An exposed β-strand edge flanked by hydrophobic side chains asks two things of a binder: hydrogen-bond partners for its backbone, and a nonpolar surface to cover its surroundings. The site on this target, an amino acid-binding protein from Bacillota, poses that problem, with charged residues around its rim. All structures and binding effects described here are computed predictions, not experimental measurements.

Target sequence: MLKQLSVLIENKKGSLAEVTSMLKDKDINIRAIAAFDTPDYGILRLIVDVPERAKDALEECGYGVVLTDVIAVELEDEKGALNGILTVLEEEDLQIEYIYSFVIRNHASPLMILKVNDLDQAISILGDNKIKVANRNDIHK

Starting minibinder, 70 residues: GIKVEVESVDDNGERVFIWLSATYEDDDGEEYDFDMFIMRKNPGFTDEELEKFVQDDMDALLALVKILLN

The predicted pose of the binder on its target:
């Protein structure tokens, strides 16, 4: 399990770039990112190497930040691996709130991030399908 | 330079699936490819809101690629 940052952002141009630039200025590496807009506001979700430090830094800049437990899967083969996992999750009827991934093709250790309602169920389903859950050491690569 | 594209947007009423890509070619001709995928519960977007949401995710991908390449 990993800690995800959820950052509340205004639905305006440039808000997302401010957050990502600030994290880079603090030498915090981003491993995955997605924007989750609603009609009223945006939520920027990130996986970073040092989540507690990132939260403190963003809060010092005035952002609302929450840490959330999520499952990360390290993709073994970029080609088709993500689609294979999606097929398994659909077939097993797992209760998933959201999925996101960020992949650099031909780069090691891409991650797929899952937010689920039942952690034990998700780990069991992934294990039964021989899909390895990443740990904190895997995100530092 | 950097080129960001929407590969697909699927909205089945319950969930939205967004697939984005970016490519970058440096001065030496080396090419870098990036993919972003998002699946989420559909919060009831109008067509216009969905277009804005997709654009916001494209901007996220662009911002991240720029940071990783600097």
């Amino acid at each position: 399990m990993l800690k995800q940052l959820s950052v509340l952002i205004e639905n305006k141009k440039g808000s997302l770039a401010e957050v990502t630039s600030m994290l880079k200025d603090k030498d915090i590496n981003i491993r995955a990112i997605a924007a989750f807009d609603t009609p009223d506001y945006g939520i920027l979700r990130l996986i970073v190497d040092v989540p507690e430090r990132a939260k403190d830094a963003l809060e010092e800049c005035g952002y609302g930040v929450v840490l959330t437990d999520v499952i990360a899967v390290e993709l073994e083969d970029e080609k088709g691996a993500l689609n294979g996992i999606l097929t398994v999750l659909e077939e097993e009827d797992l209760q998933i709130e959201y999925i996101y991934s960020f992949v650099i093709r031909n780069h090691a250790s891409p991650l797929m991030i899952l937010k689920v309602n039942d952690l034990d169920q998700a780990i069991s389903i992934l294990g039964d399908n021989k899909i390895k859950v990443a740990n904190r050491n895997d995100i530092h690569k | 330079g950097i080129k960001v594209e929407v590969e697909s947007v699927d909205d089945n009423g319950e969930r939205v699936f967004i697939w984005l890509s970016a490519t970058y070619e440096d001065d030496d001709g080396e090419e870098y490819d990036f993919d972003m995928f998002i699946m989420r519960k559909n919060p009831g977007f109008t067509d216009e809101e969905l277009e804005k949401f997709v654009q916001d995710d494209m901007d996220a991908l662009l911002a991240l690629v720029k940071i990783l390449l600097n």

The binder's third strand pairs with the target backbone at Ile99, Ser101, Val103 and Arg105, while its helix lies across target Ile33, Ala35 and Phe102. Each variant is made from, and compared with, the incumbent, meaning the best design so far.

L61I is likely to be strongly detrimental to binding, relative to the starting design. Leu61, on the binder helix, rests against target Phe102, and with isoleucine there the binder has no reliable placement. Both residues are hydrophobic, so the probable fault is shape: branching next to the backbone may suit neither the helix nor the fit against the ring. Leu61 stays.

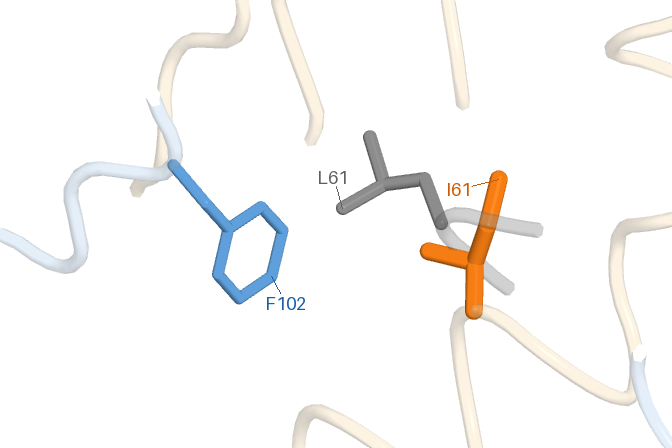
L61I beside target Phe102, with the old side chain in gray, the new one in orange and target residues in blue. Here and below, any dashes link polar atoms that lie close in one sampled model; only those that persist from model to model count as bonds in the text.

Introducing E49D into the binder decreases its predicted affinity. Glu49, also on the helix, only grazes target Pro39, yet shortening it leaves the complex uncertain. So marginal a contact does not explain the loss, although aspartate's lower helix propensity may contribute. The change is dropped.

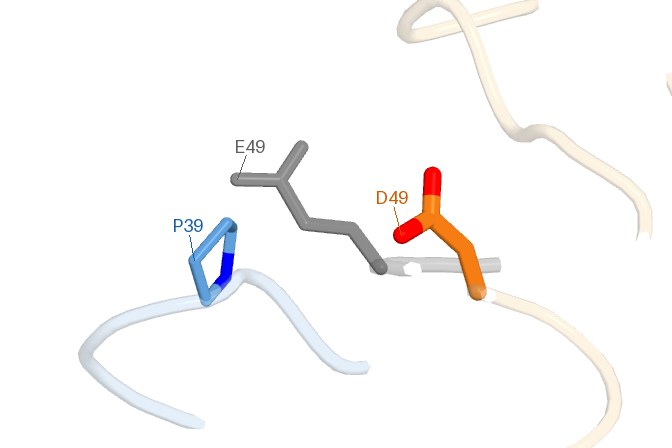
E49D near target Pro39.

Modelled binding under L64N is severely impaired. Binder Leu64 reaches from the helix into a cluster formed by target Ile30, Ile33 and Phe102, whereas the asparagine variant finds no dependable pose. A shorter, polar amide would presumably fill this space poorly and shed water without gaining hydrogen bonds in return. Leucine is retained.

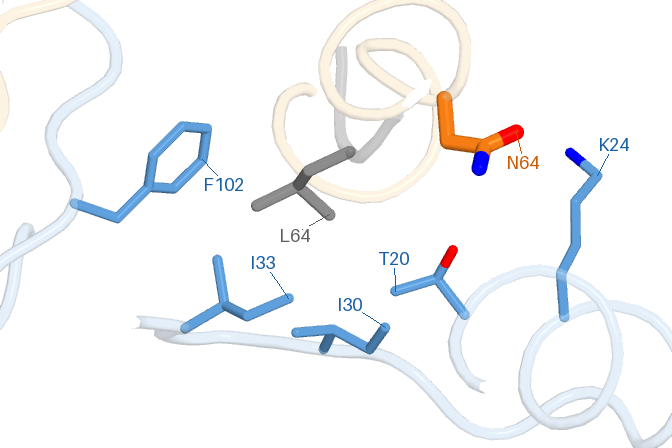
L64N laid onto the earlier design's pose, with target Ile30, Ile33 and Phe102.

When introduced into this binder, A63K is predicted to impair binding greatly. Ala63 on the helix lies just within reach of target Leu16 and Thr20, and with lysine the docking becomes unreliable. A charge beside the nonpolar Leu16 may be costly, though the contacts cannot establish this. The starting design remains the incumbent.

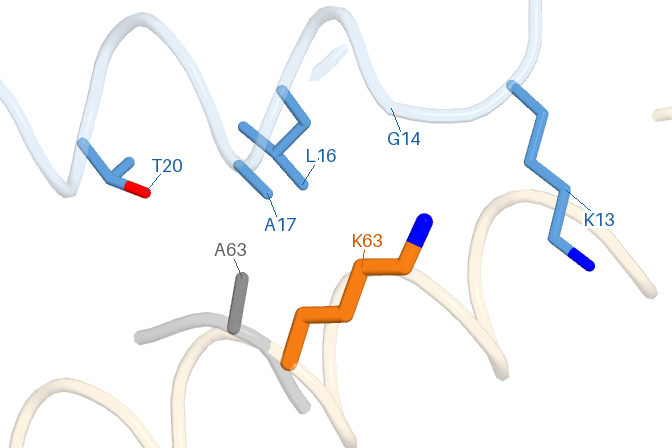
A63K near target Lys13, Leu16, Ala17 and Thr20.

F37N is likely to be very harmful to binding. Phe37, in the binder's third strand, pairs its backbone with target Ser101 and sets its ring against Leu82, Leu86 and Ile99. The variant cannot be placed with confidence and is discarded. Asparagine could still offer the backbone bond, which points to lost hydrophobic coverage as the cause.

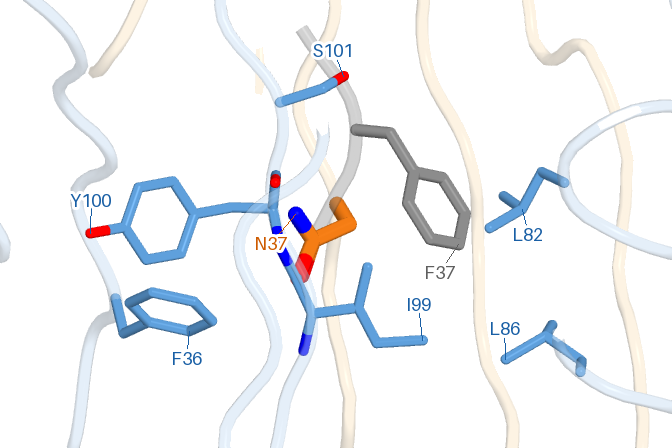
F37N among target Leu82, Leu86, Ile99 and Ser101.

Introducing M39F sharply lowers the expected affinity. Further along that strand, binder Met39 lies against target Ile96, Tyr98 and Ile99 and pairs with the Ile99 backbone. Phenylalanine yields no trustworthy complex, perhaps because a rigid ring cannot follow a surface that flexible methionine can. The change is not kept.

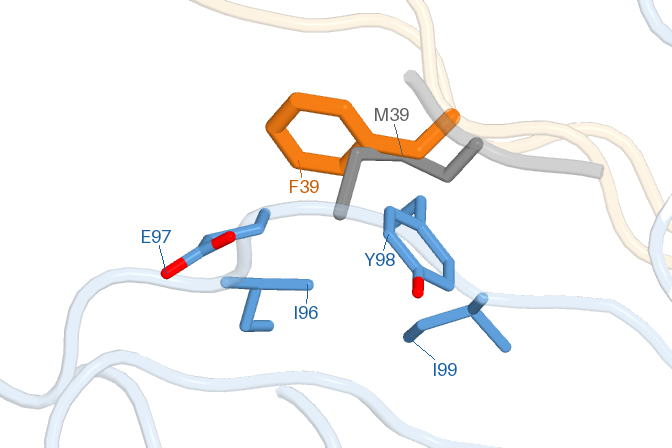
M39F beside target Ile96, Tyr98 and Ile99.

Predicted binding under M39K is also much impaired. Methionine's contacts with target Ile96, Tyr98 and Ile99 again give way to an unresolved pose. Lysine is flexible but brings a charge to a largely nonpolar patch. Taken with phenylalanine, it suggests that the position needs both pliability and hydrophobicity, and Met39 stays.

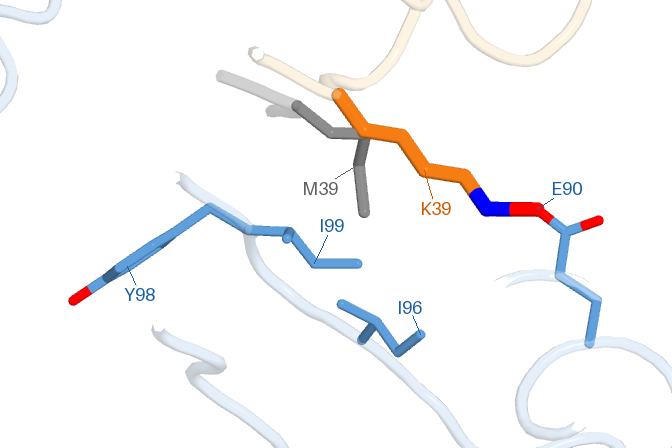
M39K with target Glu90, Ile96, Tyr98 and Ile99.

Placed in this binder, D33W is computed to weaken binding severely. Asp33, at the other end of the pairing strand, lies against target Arg105 and holds it through both backbone hydrogen bonding and a salt bridge. The tryptophan variant has no convincing placement and is set aside. Lost charge pairing and added bulk could each be responsible.

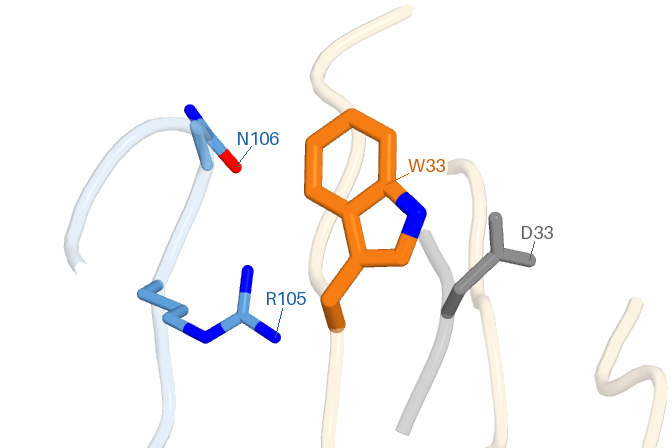
D33W beside target Arg105 and Asn106.

L64V is likely to be detrimental relative to the incumbent, though less so than asparagine was. Where binder Leu64 meets target Ile30, Ile33 and Phe102, valine gives no well-defined arrangement. It preserves the nonpolar character but is shorter and less suited to a helix, so reach and shape appear to matter too. Leu64 again stays.

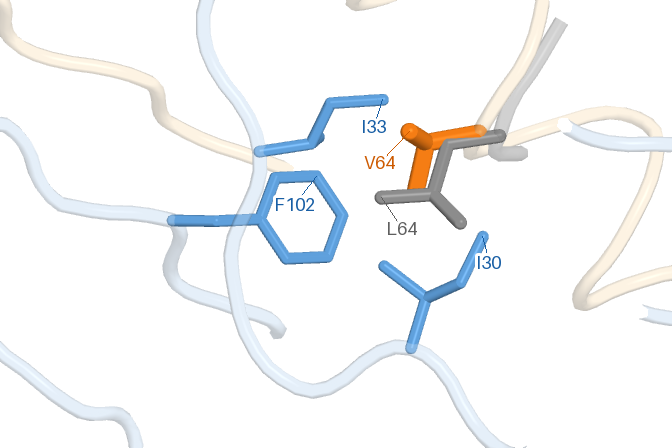
L64V facing target Ile30, Ile33 and Phe102.

Introducing L68Y into the binder greatly increases its predicted affinity. Near the end of the helix, Leu68 touches target Phe102, while tyrosine lies against Ile104 instead. Its longer aromatic side chain plausibly covers this part of the target strand better.

Elsewhere, binder Arg15 gains a salt bridge to target Glu90, Phe37 adds a hydrogen bond to target Ser101, and Glu49 settles against target Pro39. Some packing on target Ile33, Leu86 and Thr20 is lost, so the benefit may involve a wider adjustment. This variant becomes the incumbent.

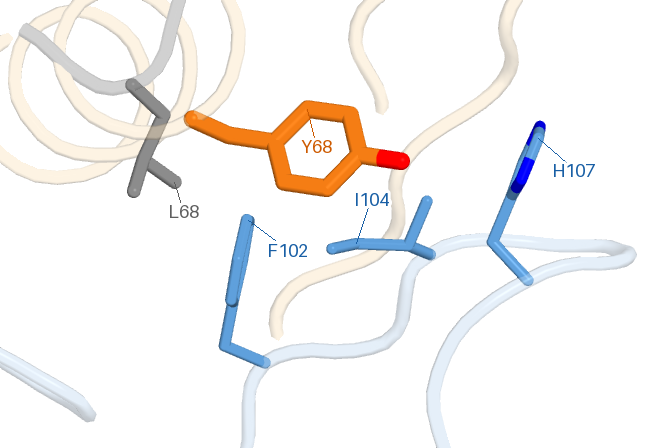
L68Y with target Phe102, Ile104 and His107.

Binding under D57R is predicted to be far weaker. Asp57 on the binder helix sits against target Ala35 and hydrogen-bonds to its backbone. Arginine keeps a bond to that backbone and adds a salt bridge to target Asp37, but loses the close packing. Binder Arg40 also lets go of target Phe36 and Asp37, suggesting that the long cation crowds or repels it. The change is rejected.

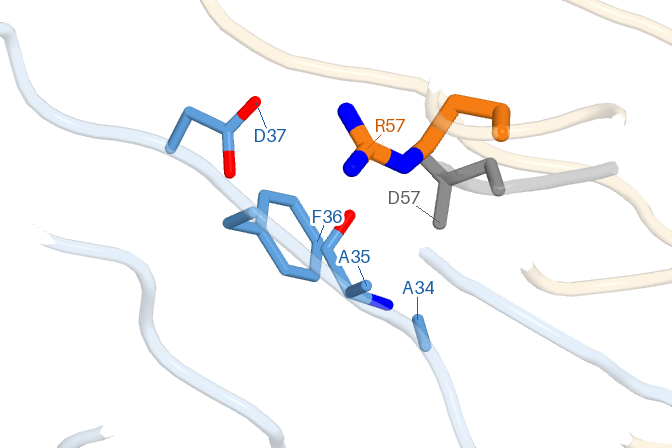
D57R beside target Ala35, Phe36 and Asp37.

When introduced into the incumbent, D57Q improves modelled binding. Glutamine preserves both the packing against target Ala35 and a hydrogen bond to its backbone. A neutral amide may suit this spot because it can donate hydrogen bonds and puts no negative charge near target Asp37.

Binder Met36 and Ala60 gain contact with target Ile33, and Phe53 replaces Ile38 against target Phe36. The added Ser101 bond is lost, as is binder Arg40's bond to target Asp37. D57Q is carried forward with L68Y.

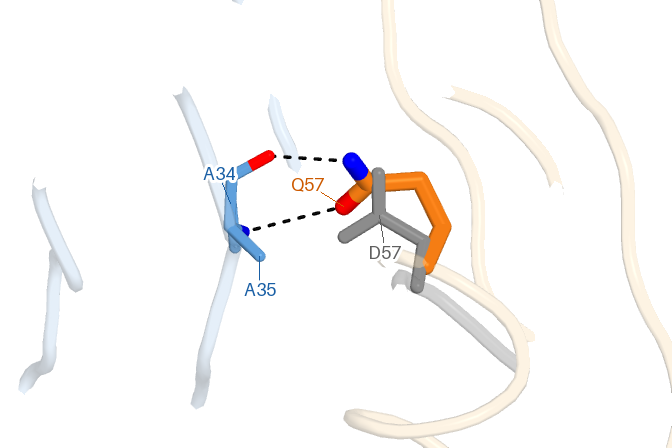
D57Q beside target Ala34 and Ala35.

Q57V is likely to be highly detrimental relative to this new incumbent. Valine cannot reproduce glutamine's hydrogen bond to target Ala35 and makes no persistent contact with the target. Despite some new packing elsewhere, binder Met36, Met39 and Ile67 lose touch with target Ile33, Tyr98 and Lys24, respectively. Gln57 seems to help seat the helix, and it stays.

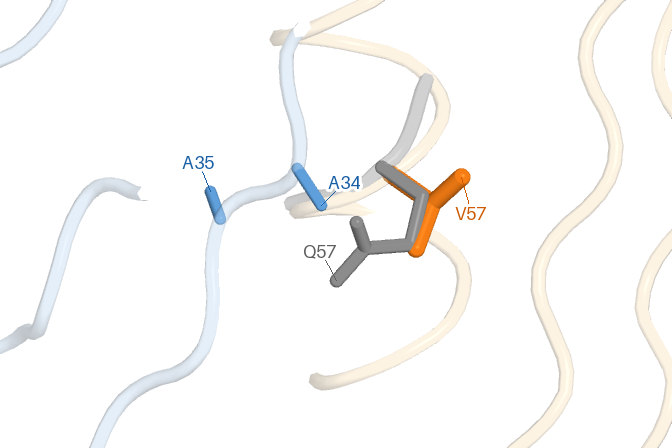
Q57V near target Ala34 and Ala35.

Introducing K52R leaves predicted affinity essentially unchanged. Lys52 on the binder helix forms a salt bridge with target Asp37, and arginine does the same, apparently with nothing to add. Binder Trp19 shifts from target Leu82 toward Glu78 without evident effect. The incumbent keeps lysine.

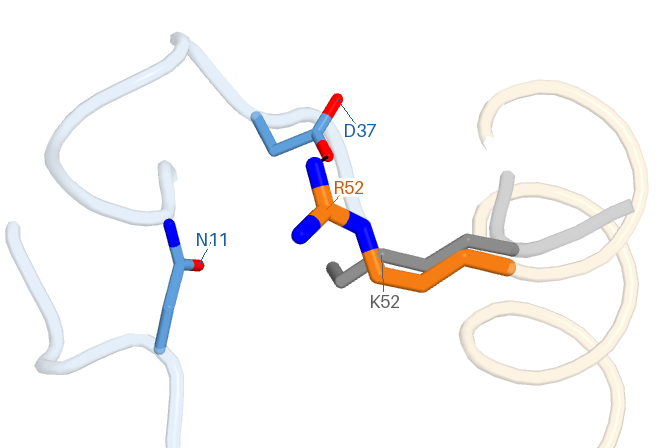
K52R with target Asn11 and Asp37.

Computed binding under A63W is preserved at about the same level. Where alanine only skims target Leu16 and Thr20, tryptophan extends from the helix onto Leu16 and Ala17, and binder Asn70 gains a hydrogen bond to target Lys24. These additions bring no net gain, and the change is not adopted. The room for a large ring does suggest that lysine's earlier penalty comes from charge more than size.

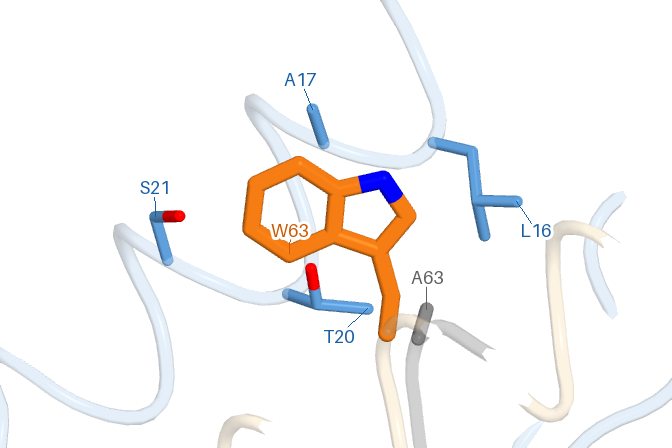
A63W against target Leu16, Ala17, Thr20 and Ser21.

When placed in the binder's third strand, D35P is expected to impair binding severely. Asp35 pairs its backbone with target Val103 and forms a salt bridge with Arg105, while proline merely brushes target Phe102 and Val103. Binder Asp33 also loses its backbone pairing with Arg105. Proline lacks an amide hydrogen and fits strands poorly, so it probably opens this end of the shared sheet. Asp35 is retained.

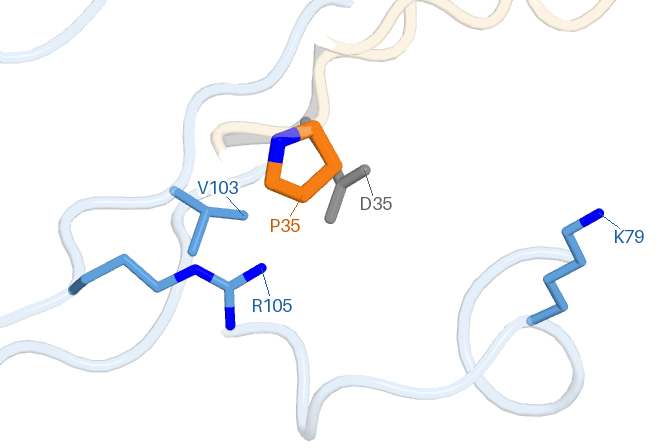
D35P with target Lys79, Val103 and Arg105.

K52D is likely to be roughly neutral for binding. Reversing the charge removes the helix's salt bridge to target Asp37, and aspartate finds no lasting partner on the target. Since lysine, arginine and aspartate fare alike, that bridge appears to contribute little, perhaps because water screens it. The incumbent stands.

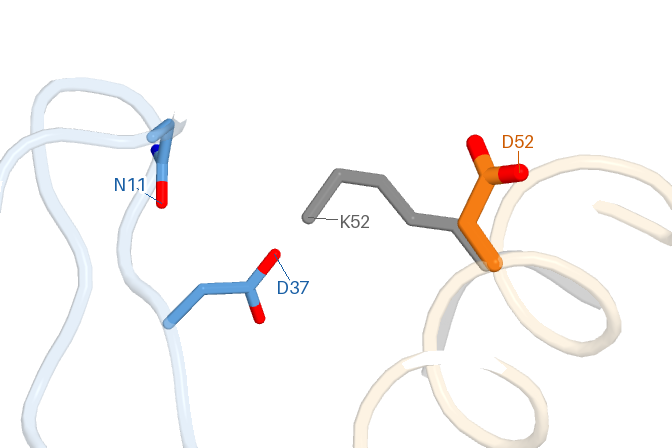
K52D near target Asn11 and Asp37.

Introducing A60F leaves the expected affinity about where it was. Ala60 on the binder helix touches target Ile33, whereas phenylalanine reaches Leu16, Ala34, Ala35 and Leu44. Binder Ile38 and Arg40 gain interactions with target Phe36, but Met36 loses target Ile33, Ile38 loses target Ala34, and the Lys52 salt bridge opens. The ring seems to exchange contacts without improving the overall fit, and alanine stays.

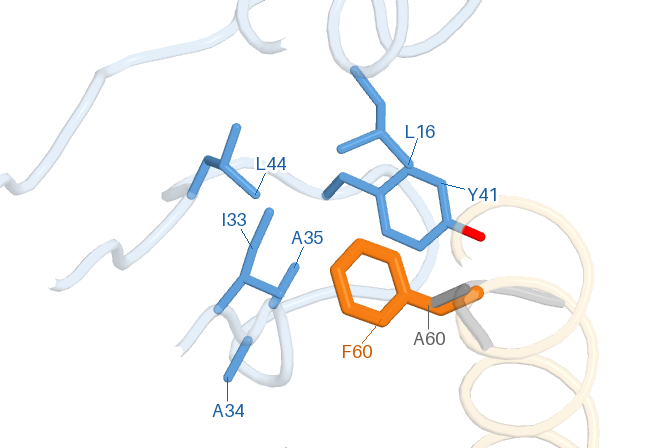
A60F with the old binder laid onto the new pose, showing target Leu16, Ile33, Ala34, Ala35 and Leu44.

The best design overall carries L68Y and D57Q. It is predicted to bind far better than the starting design, and its interface is modelled with confidence.

Final sequence: GIKVEVESVDDNGERVFIWLSATYEDDDGEEYDFDMFIMRKNPGFTDEELEKFVQDQMDALLALVKIYLN

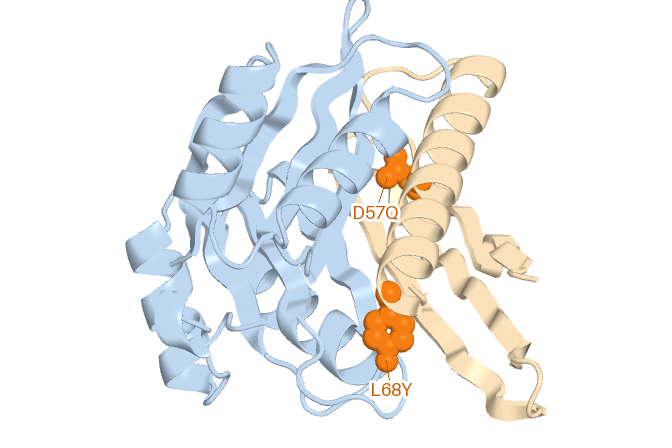
The final complex, with the target in pale blue, the binder in pale orange and the side chains changed by D57Q and L68Y as orange spheres.

The predictions favor a binder that keeps an unbroken strand paired with the target from Ile99 to Arg105. On that binder strand, they prefer aspartates at 33 and 35 beside target Arg105, phenylalanine at 37 against target Ile99, and flexible, nonpolar methionine at 39. On the helix, they favor leucines at 61 and 64 around target Phe102, tyrosine at 68 against target Ile104, and a neutral hydrogen-bonding glutamine at 57 that reaches the backbone of target Ala35.

Binder position 52 tolerates either charge, and 60 and 63 accept aromatic rings, all without predicted gain. The changes to avoid, by these predictions, are proline in the pairing strand, a small polar residue at 37 or 64, lysine at 39 or 63, a bulky ring at 33 or 39, arginine at 57, aspartate at 49, and β-branched replacements at 57, 61 or 64.